The target is a MaoC family dehydratase from Actinomycetes: MTPVPEPAGTRHLTLDTALAWAEVVDDRNPLHTDPEFAATTRFQRPIAHGSLLFALICDALQQGGAHHGDLTVRFRAPVPLGSTVALERDGAGVRLRCGDHRPVDVTWSPTPADPPSKEHSP

The starting binder is a nanobody (VHH): QVQLQESGGGLVQAGGSLRLSCAASGRTSGILQMGWFRQAPGTEREFVAAIIWSSGRTYYADSVKGRFTISIDKAKNTVYLQMNSLKPEDTAVYYCAAVAELNPNEIKLYWGQGTQVTVSS

The predicted pose of the binder on its target:
Amino acid sequence: MTPVPEPAGTRHLTLDTALAWAEVVDDRNPLHTDPEFAATTRFQRPIAHGSLLFALICDALQQGGAHHGDLTVRFRAPVPLGSTVALERDGAGVRLRCGDHRPVDVTWSPTPADPPSKEHSP
Amino acid sequence: QVQLQESGGGLVQAGGSLRLSCAASGRTSGILQMGWFRQAPGTEREFVAAIIWSSGRTYYADSVKGRFTISIDKAKNTVYLQMNSLKPEDTAVYYCAAVAELNPNEIKLYWGQGTQVTVSS
């Protein structure tokens, strides 16, 4: 048994995080990067990029040993910057929690890493 | 949905080169990034290279830096992997992957079927 850390981890999502991510993905939508613009919206704060949350989920899957599979992330509610999200083990997959809410639905269906041997007959 | 079709795999001598292609079709307007992974028998699937669709920024595994180059042709929705100075250790099934936004509330990871690359000594 390896001393693998719990797949659950917390991430504090800051404006600096969002600005760094905006550079990586070339998405500077002010809803994610500009607090004055975000204050005029119903969210009142900048919200995290969906692609950032997707990347955090992918990282959590890899940390838990996931190799290959089908991943779908559905965004049910915004995650404002300043929030802390928890990435928690969910069977072979993960879930993302923000406080008492689950702002995203994660569907992960792993594919076997390597077949044991080749089938020779139909 | 997004469909990925790899091509360009095959048998090559050590020191040789191959160019892999992966054409994306279907609902491709939301592609955020594409990349390549590989898996040899009995091993974990490993990352090879990725490219951010909008910015062209590239990332490589240390084991392939300087030998492999990822590139895109946006007009053809195609990603390429130029593999030079191939080694027997590069032998694997190479999988194309794409991350795509299907709608504002959904991001999905897609995989191709894989293409075999075999490097003989």

The site includes a target strand running through L71, T72, V73, R74 and F75, the preceding loop at H67 and H68, a helix carrying G50, S51 and F54, and a patch from E23 to D26. The nanobody's CDR3 pairs with the strand through backbone hydrogen bonds, its CDR2 meets V25 and D26, and its framework rests against the histidines. Residues are numbered sequentially along each chain, not by an antibody scheme.

All structures and outcomes here are computed predictions, and no binding has been measured. Each variant is built from and compared with the working design, meaning the best so far.

## Variant 1: S55N, N105Y and I107R

Binder S55 touches target D26, N105 pairs with the backbone of F75, and I107 sits against G50, S51, F54 and F75. What happens when S55N, N105Y and I107R are made together?

The variant underperforms in silico and is dropped. It cannot be placed reliably on the target. A charged arginine may suit the largely nonpolar surroundings of position 107 poorly, but the mutations cannot be judged separately.

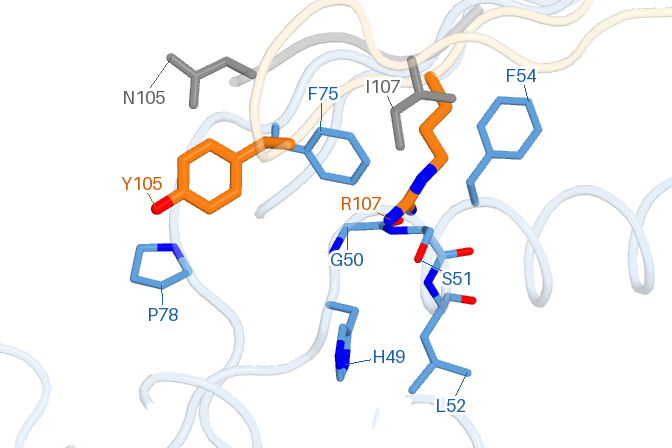
I107R and N105Y are overlaid on the earlier pose near target S51, F54 and F75, with old side chains gray, new ones orange and target residues blue. Each close-up shows one of several predicted models, with close polar atoms joined by dashes; only those that persist from model to model count as bonds in the text.

## Variant 2: I107V

Binder I107 reaches target G50, S51, F54 and F75 while its backbone bonds to V73. What does removing a carbon with I107V do?

Predicted affinity is lower, so isoleucine stays. The binding geometry is uncertain, but valine may be too short to fill the space between helix and strand.

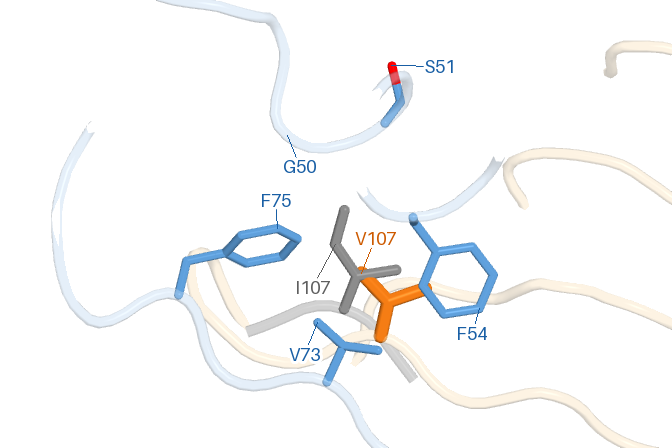
I107V is shown with target G50, S51, F54, V73 and F75.

## Variant 3: S55D

In CDR2, S55 lies against target D26. How does the design respond to S55D?

It is predicted to bind worse, and serine is retained. No dependable pose emerges, although repulsion between the new carboxylate and target D26 is a reasonable guess.

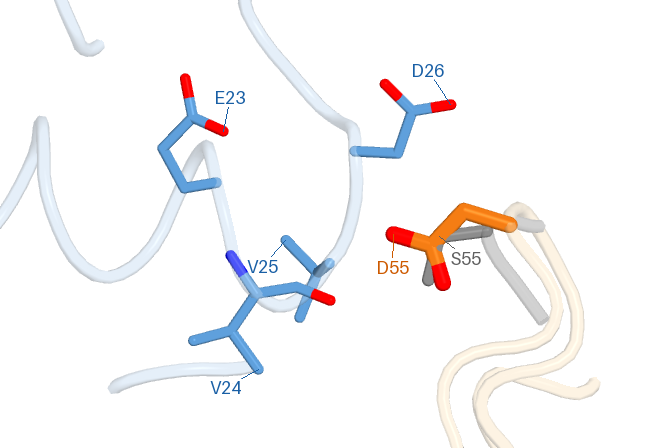
S55D is laid onto the earlier pose beside target E23, V24, V25 and D26.

## Variant 4: N105W

N105 in CDR3 touches target F75 and hydrogen-bonds to its backbone. What follows from introducing an indole ring with N105W?

The variant is inferior by the score and is set aside. Its placement is unresolved. The ring may be too bulky to fit while the backbones stay paired.

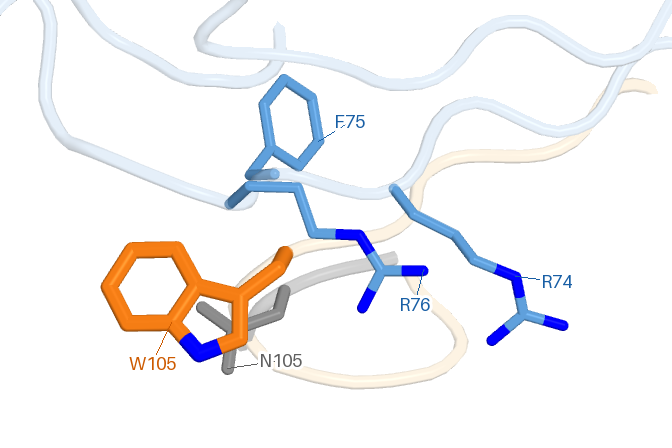
N105W is superimposed on the earlier pose near target R74, F75 and R76.

## Variant 5: Q33I, N105D and I107Y

Q33 in CDR1 has no lasting target contact, whereas binder N105 and I107 both meet target F75 and pair with the strand. How do Q33I, N105D and I107Y fare as a set?

They are predicted to diminish binding, and none is kept. Without a trustworthy pose, contacts cannot show which mutation is responsible.

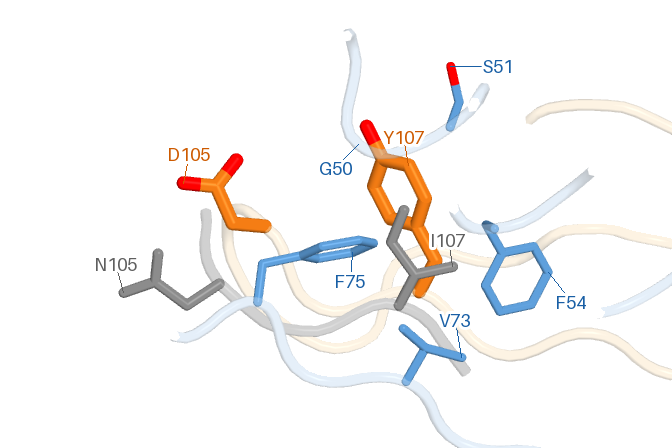
I107Y and N105D appear with target G50, S51, F54, V73 and F75.

## Variant 6: P104R

P104 in CDR3 only grazes target F75. What is the effect of P104R?

The variant underperforms in silico, so proline remains. The model settles on no clear arrangement. Proline may help shape the loop for strand pairing, and arginine may also be repelled by target R74 and R76.

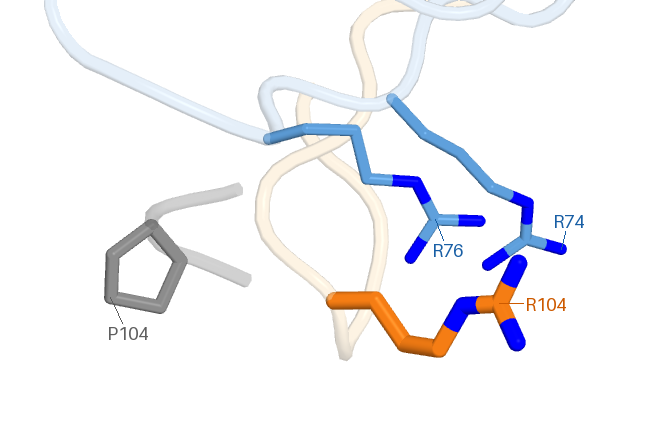
P104R is overlaid on the earlier pose with target R74 and R76.

## Variant 7: L109F

Binder L109, in CDR3, rests on target L71 and pairs with its backbone. How does the aromatic replacement L109F compare?

Predicted affinity is lower, leaving the starting sequence as the working design. The new contacts are uncertain, but a rigid ring may fit here less easily than an aliphatic chain.

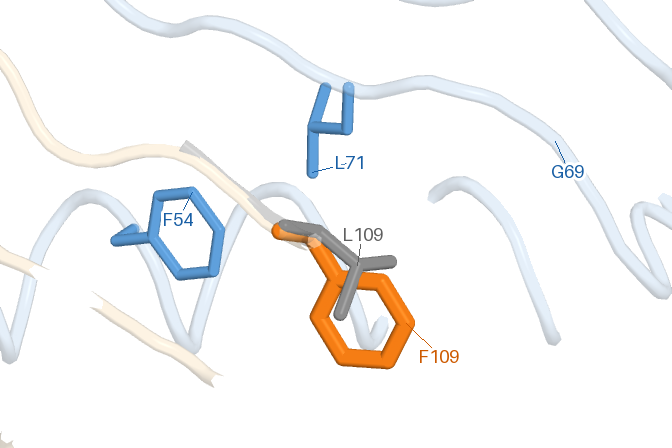
L109F is placed on the earlier pose near target F54, G69 and L71.

## Variant 8: Y59K

Y59 in CDR2 makes only glancing contact with target V24. What does Y59K change?

The variant is predicted to bind far better and becomes the working design. K59 itself has no persistent target contact. However, binder S55 now hydrogen-bonds to the backbone of V24 and binder R57 settles against that valine, while I107 loses touch with target G50. The benefit seems indirect: replacing the ring may let CDR2 sit more closely on the helix.

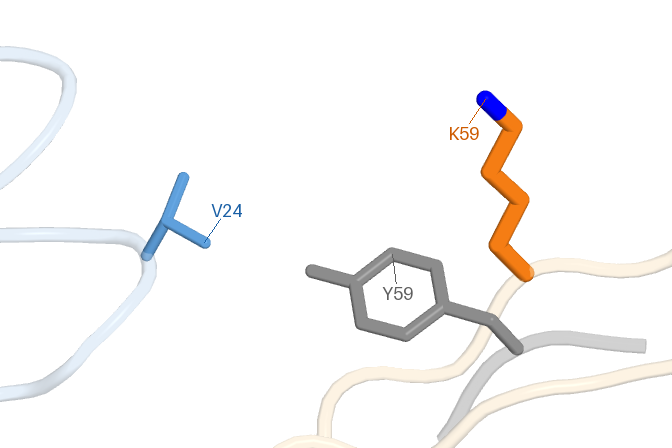
Y59K is shown with target V24.

## Variant 9: I107Y

Binder I107 now contacts target S51, F54 and F75 and still bonds to the V73 backbone. What does I107Y do on its own?

It is inferior by the score and is discarded. Tyrosine keeps those contacts and also reaches G50, but the nanobody moves on the target. Making room for the ring may cost more than the added contact returns.

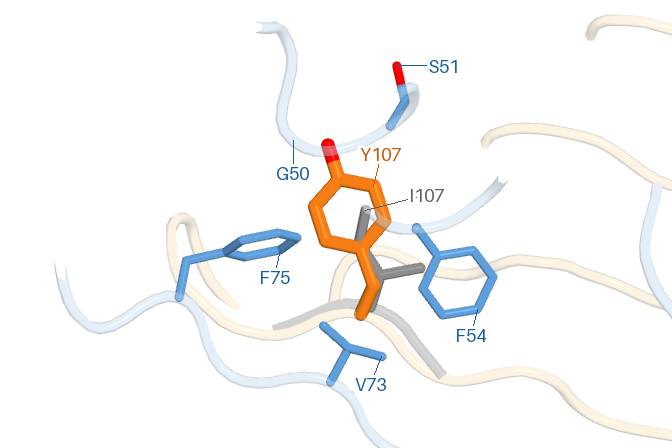
I107Y is drawn among target G50, S51, F54, V73 and F75.

## Variant 10: L32F, E106I and I107M

L32 in CDR1 brushes target S51. In CDR3, E106 touches T72 and forms a salt bridge with R74, and I107 lies against S51, F54 and F75. What comes of combining L32F, E106I and I107M?

The combination outperforms the working design in silico, and all three mutations join Y59K. F32 presses against target V25 and S51. I106 gives up the salt bridge and T72 but still lies along R74, and M107 preserves the contacts of isoleucine. Phenylalanine may fill a gap between the helices, and isoleucine may suit the hydrocarbon stem of R74, though no single mutation can be credited.

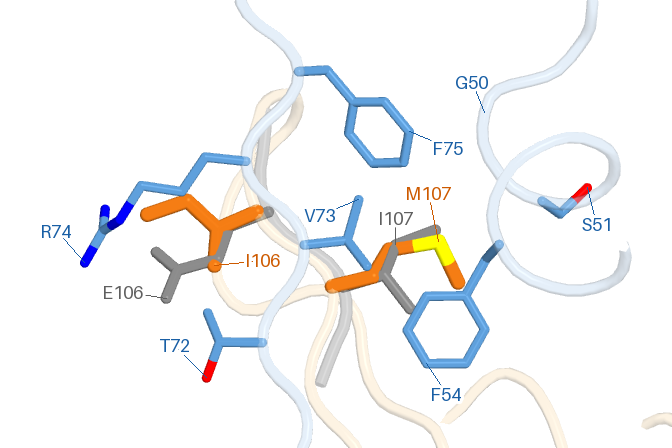
I107M and E106I are shown with target residues including S51, F54, T72, R74 and F75.

## Variant 11: M107L

Binder M107 spans target S51, F54 and F75. How does the similarly hydrophobic M107L perform?

Predicted affinity is far lower, so methionine stays. Leucine holds F54, F75 and the backbone bond to V73 but misses S51, and binder F32 parts from target V25. This space probably selects for shape as well as hydrophobicity, with leucine branching at an awkward point.

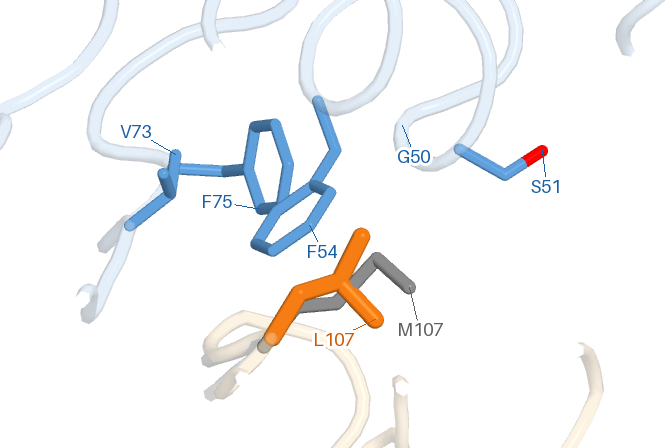
M107L appears beside target G50, S51, F54, V73 and F75.

## Variant 12: S55T

Binder S55 hydrogen-bonds to the backbone of target V24. What does adding a methyl group through S55T do?

Predicted binding is essentially unchanged, and the working design keeps serine. Threonine maintains the bond and touches V25 and D26, while a backbone hydrogen bond from framework R45 to target H67 disappears. Either small hydroxyl side chain appears able to serve here.

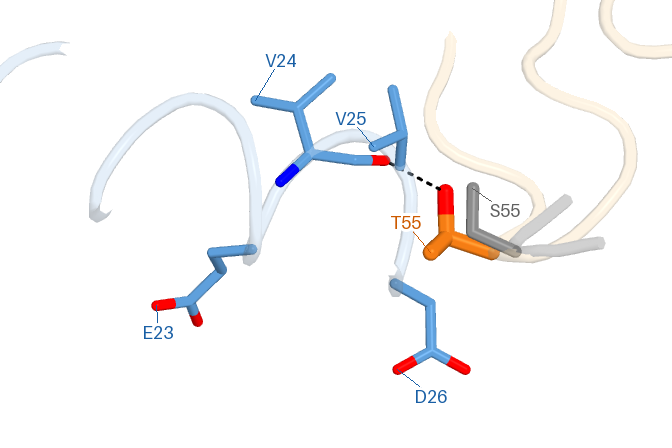
S55T is shown next to target E23, V24, V25 and D26.

## Variant 13: K108R

K108 in CDR3 hydrogen-bonds to target T72. How does K108R affect the design?

The two are about level by the score, so lysine remains. Arginine also bonds to T72, although the nanobody shifts and its R45 loses the backbone bond to target H67. The shared length, charge and ability to donate hydrogen bonds probably make the exchange tolerable.

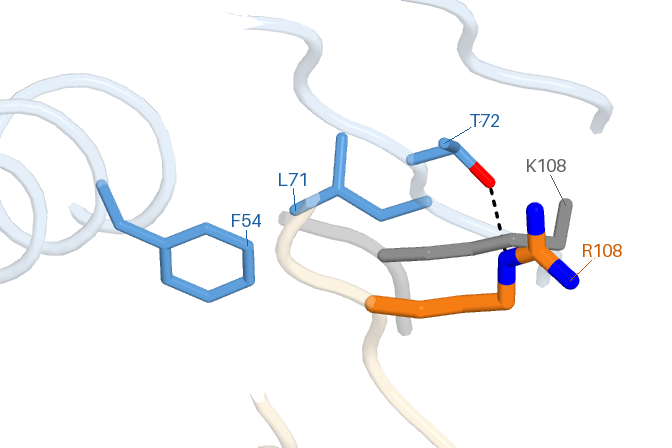
K108R is drawn with target F54, L71 and T72.

## Variant 14: I106F

Binder I106 leans on target R74. What results from enlarging it with I106F?

The variant is predicted to bind much worse and is not kept. Phenylalanine touches both T72 and R74, so the contacts do not explain the drop. One possibility is that the ring is too bulky for this face of the paired strands.

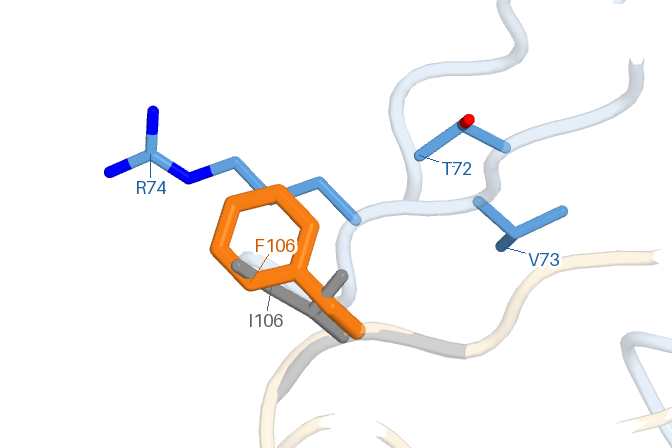
I106F is shown against target T72, V73 and R74.

## Variant 15: L109M

Binder L109 meets target L71 through both packing and backbone pairing. Where does L109M leave the design?

It performs about equally in silico, and leucine is retained. Methionine keeps the backbone bond but rests on F54 instead of L71. A flexible aliphatic chain can apparently trade one nonpolar neighbor for another at little cost.

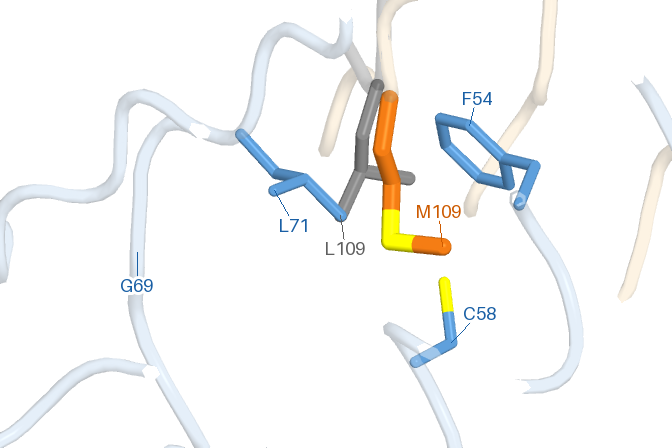
L109M appears with target F54, C58, G69 and L71.

## Variant 16: S55P, V99A and L109Y

Binder S55 bonds to the backbone of target V24, V99 in CDR3 touches F54, and L109 sits on L71. What is the joint effect of S55P, V99A and L109Y?

The variant is far inferior by the score and is dropped. Proline, which cannot donate a hydrogen bond, loses the link to V24 and touches D26. A99 still meets F54, while Y109 keeps its backbone pairing and contacts F54, C58 and L71.

Elsewhere, binder M107 gains packing against target G50 and K108 against T72, but F32 leaves V25 and S51, and R45 loses its backbone bond to H67. The losses around V24 and V25 may outweigh the added packing, though the blame cannot be divided among the mutations.

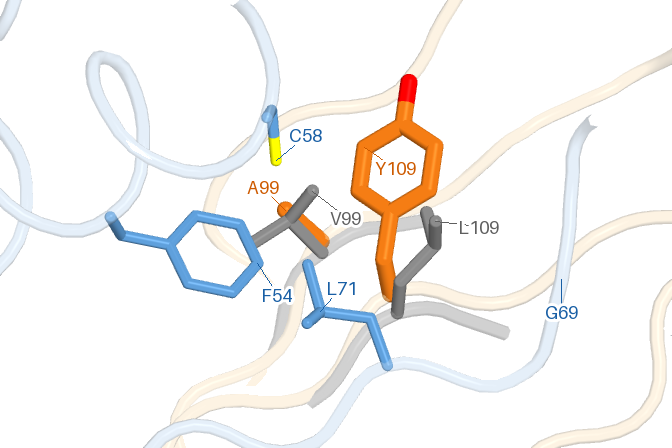
L109Y and V99A are shown near target F54, C58, G69 and L71.

## Variant 17: K108M

Binder K108 forms a hydrogen bond with target T72. What happens when K108M removes the charge at a similar chain length?

The mutation is predicted to diminish binding sharply, so lysine stays. Methionine touches T72 without bonding to it, and the pose moves. Binder R57 leaves target V24, and R45 loses its backbone bond to H67. A charged, polar tip at this position may help keep the nanobody oriented.

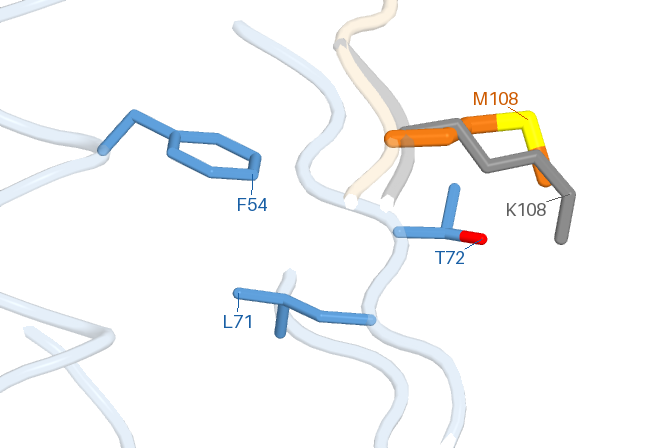
K108M is drawn beside target F54, L71 and T72.

## Variant 18: S54R

Binder S54, in CDR2, hydrogen-bonds to the backbone of target V25. How does S54R fare?

Predicted affinity is higher, and the mutation is kept. R54 lies against target D26 and bonds to its backbone, while binder S55 gains contact with V25. Positive charge plausibly suits this acidic patch, although R54 shows no salt bridge. Binder R45 loses its backbone bond to H67 and K108 its bond to T72, suggesting that neither bond is essential.

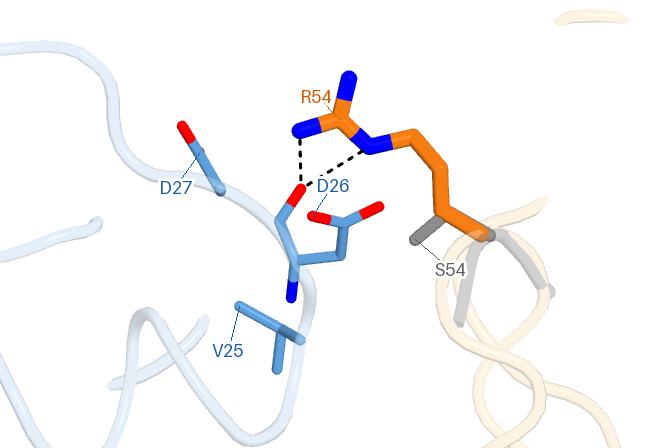
S54R is shown with target V25, D26 and D27.

## What the target wants

The best design overall carries L32F, S54R, Y59K, E106I and I107M. It has a confidently modelled interface and is predicted to bind far better than the start: QVQLQESGGGLVQAGGSLRLSCAASGRTSGIFQMGWFRQAPGTEREFVAAIIWRSGRTKYADSVKGRFTISIDKAKNTVYLQMNSLKPEDTAVYYCAAVAELNPNIMKLYWGQGTQVTVSS

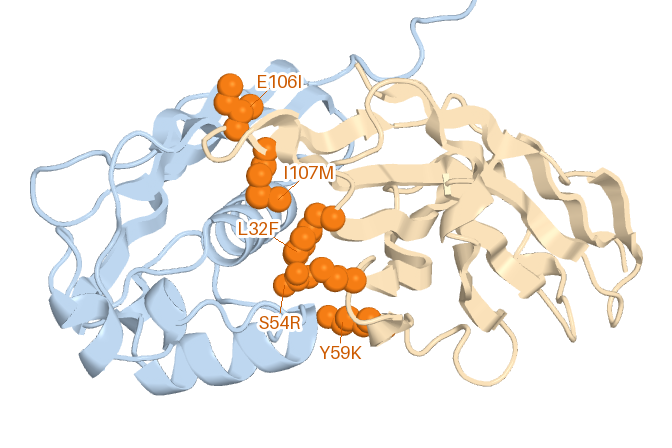
The final complex shows the target in pale blue and the binder in pale orange, with side chains that differ from the start as orange spheres.

The predictions favor a CDR3 whose backbone at positions 105, 107 and 109 pairs with target F75, V73 and L71. Position 107 needs a well-fitted nonpolar side chain against S51, F54 and F75: methionine or isoleucine serves, whereas valine, leucine and tyrosine fall short. Position 109 accepts leucine or methionine, and 108 prefers lysine or arginine to methionine. Isoleucine is accommodated at 106 without a salt bridge, and proline is preferred to arginine at 104.

They also favor close contact with the target patch from E23 to D26. In the best design, binder F32 and I52 cover V25, R54 meets D26, R57 forms a salt bridge with E23, and a small hydroxyl residue at 55 bonds to the V24 backbone. Lysine at 59 appears to support this indirectly. Binder V99 on target F54, and framework E44, R45 and W111 around H67 to G69, complete the interface.

The predictions argue against aspartate at 55 and against aromatic rings at 105, 106, 107 or 109. Along this strand, a larger side chain can touch more of the target and still lower predicted affinity.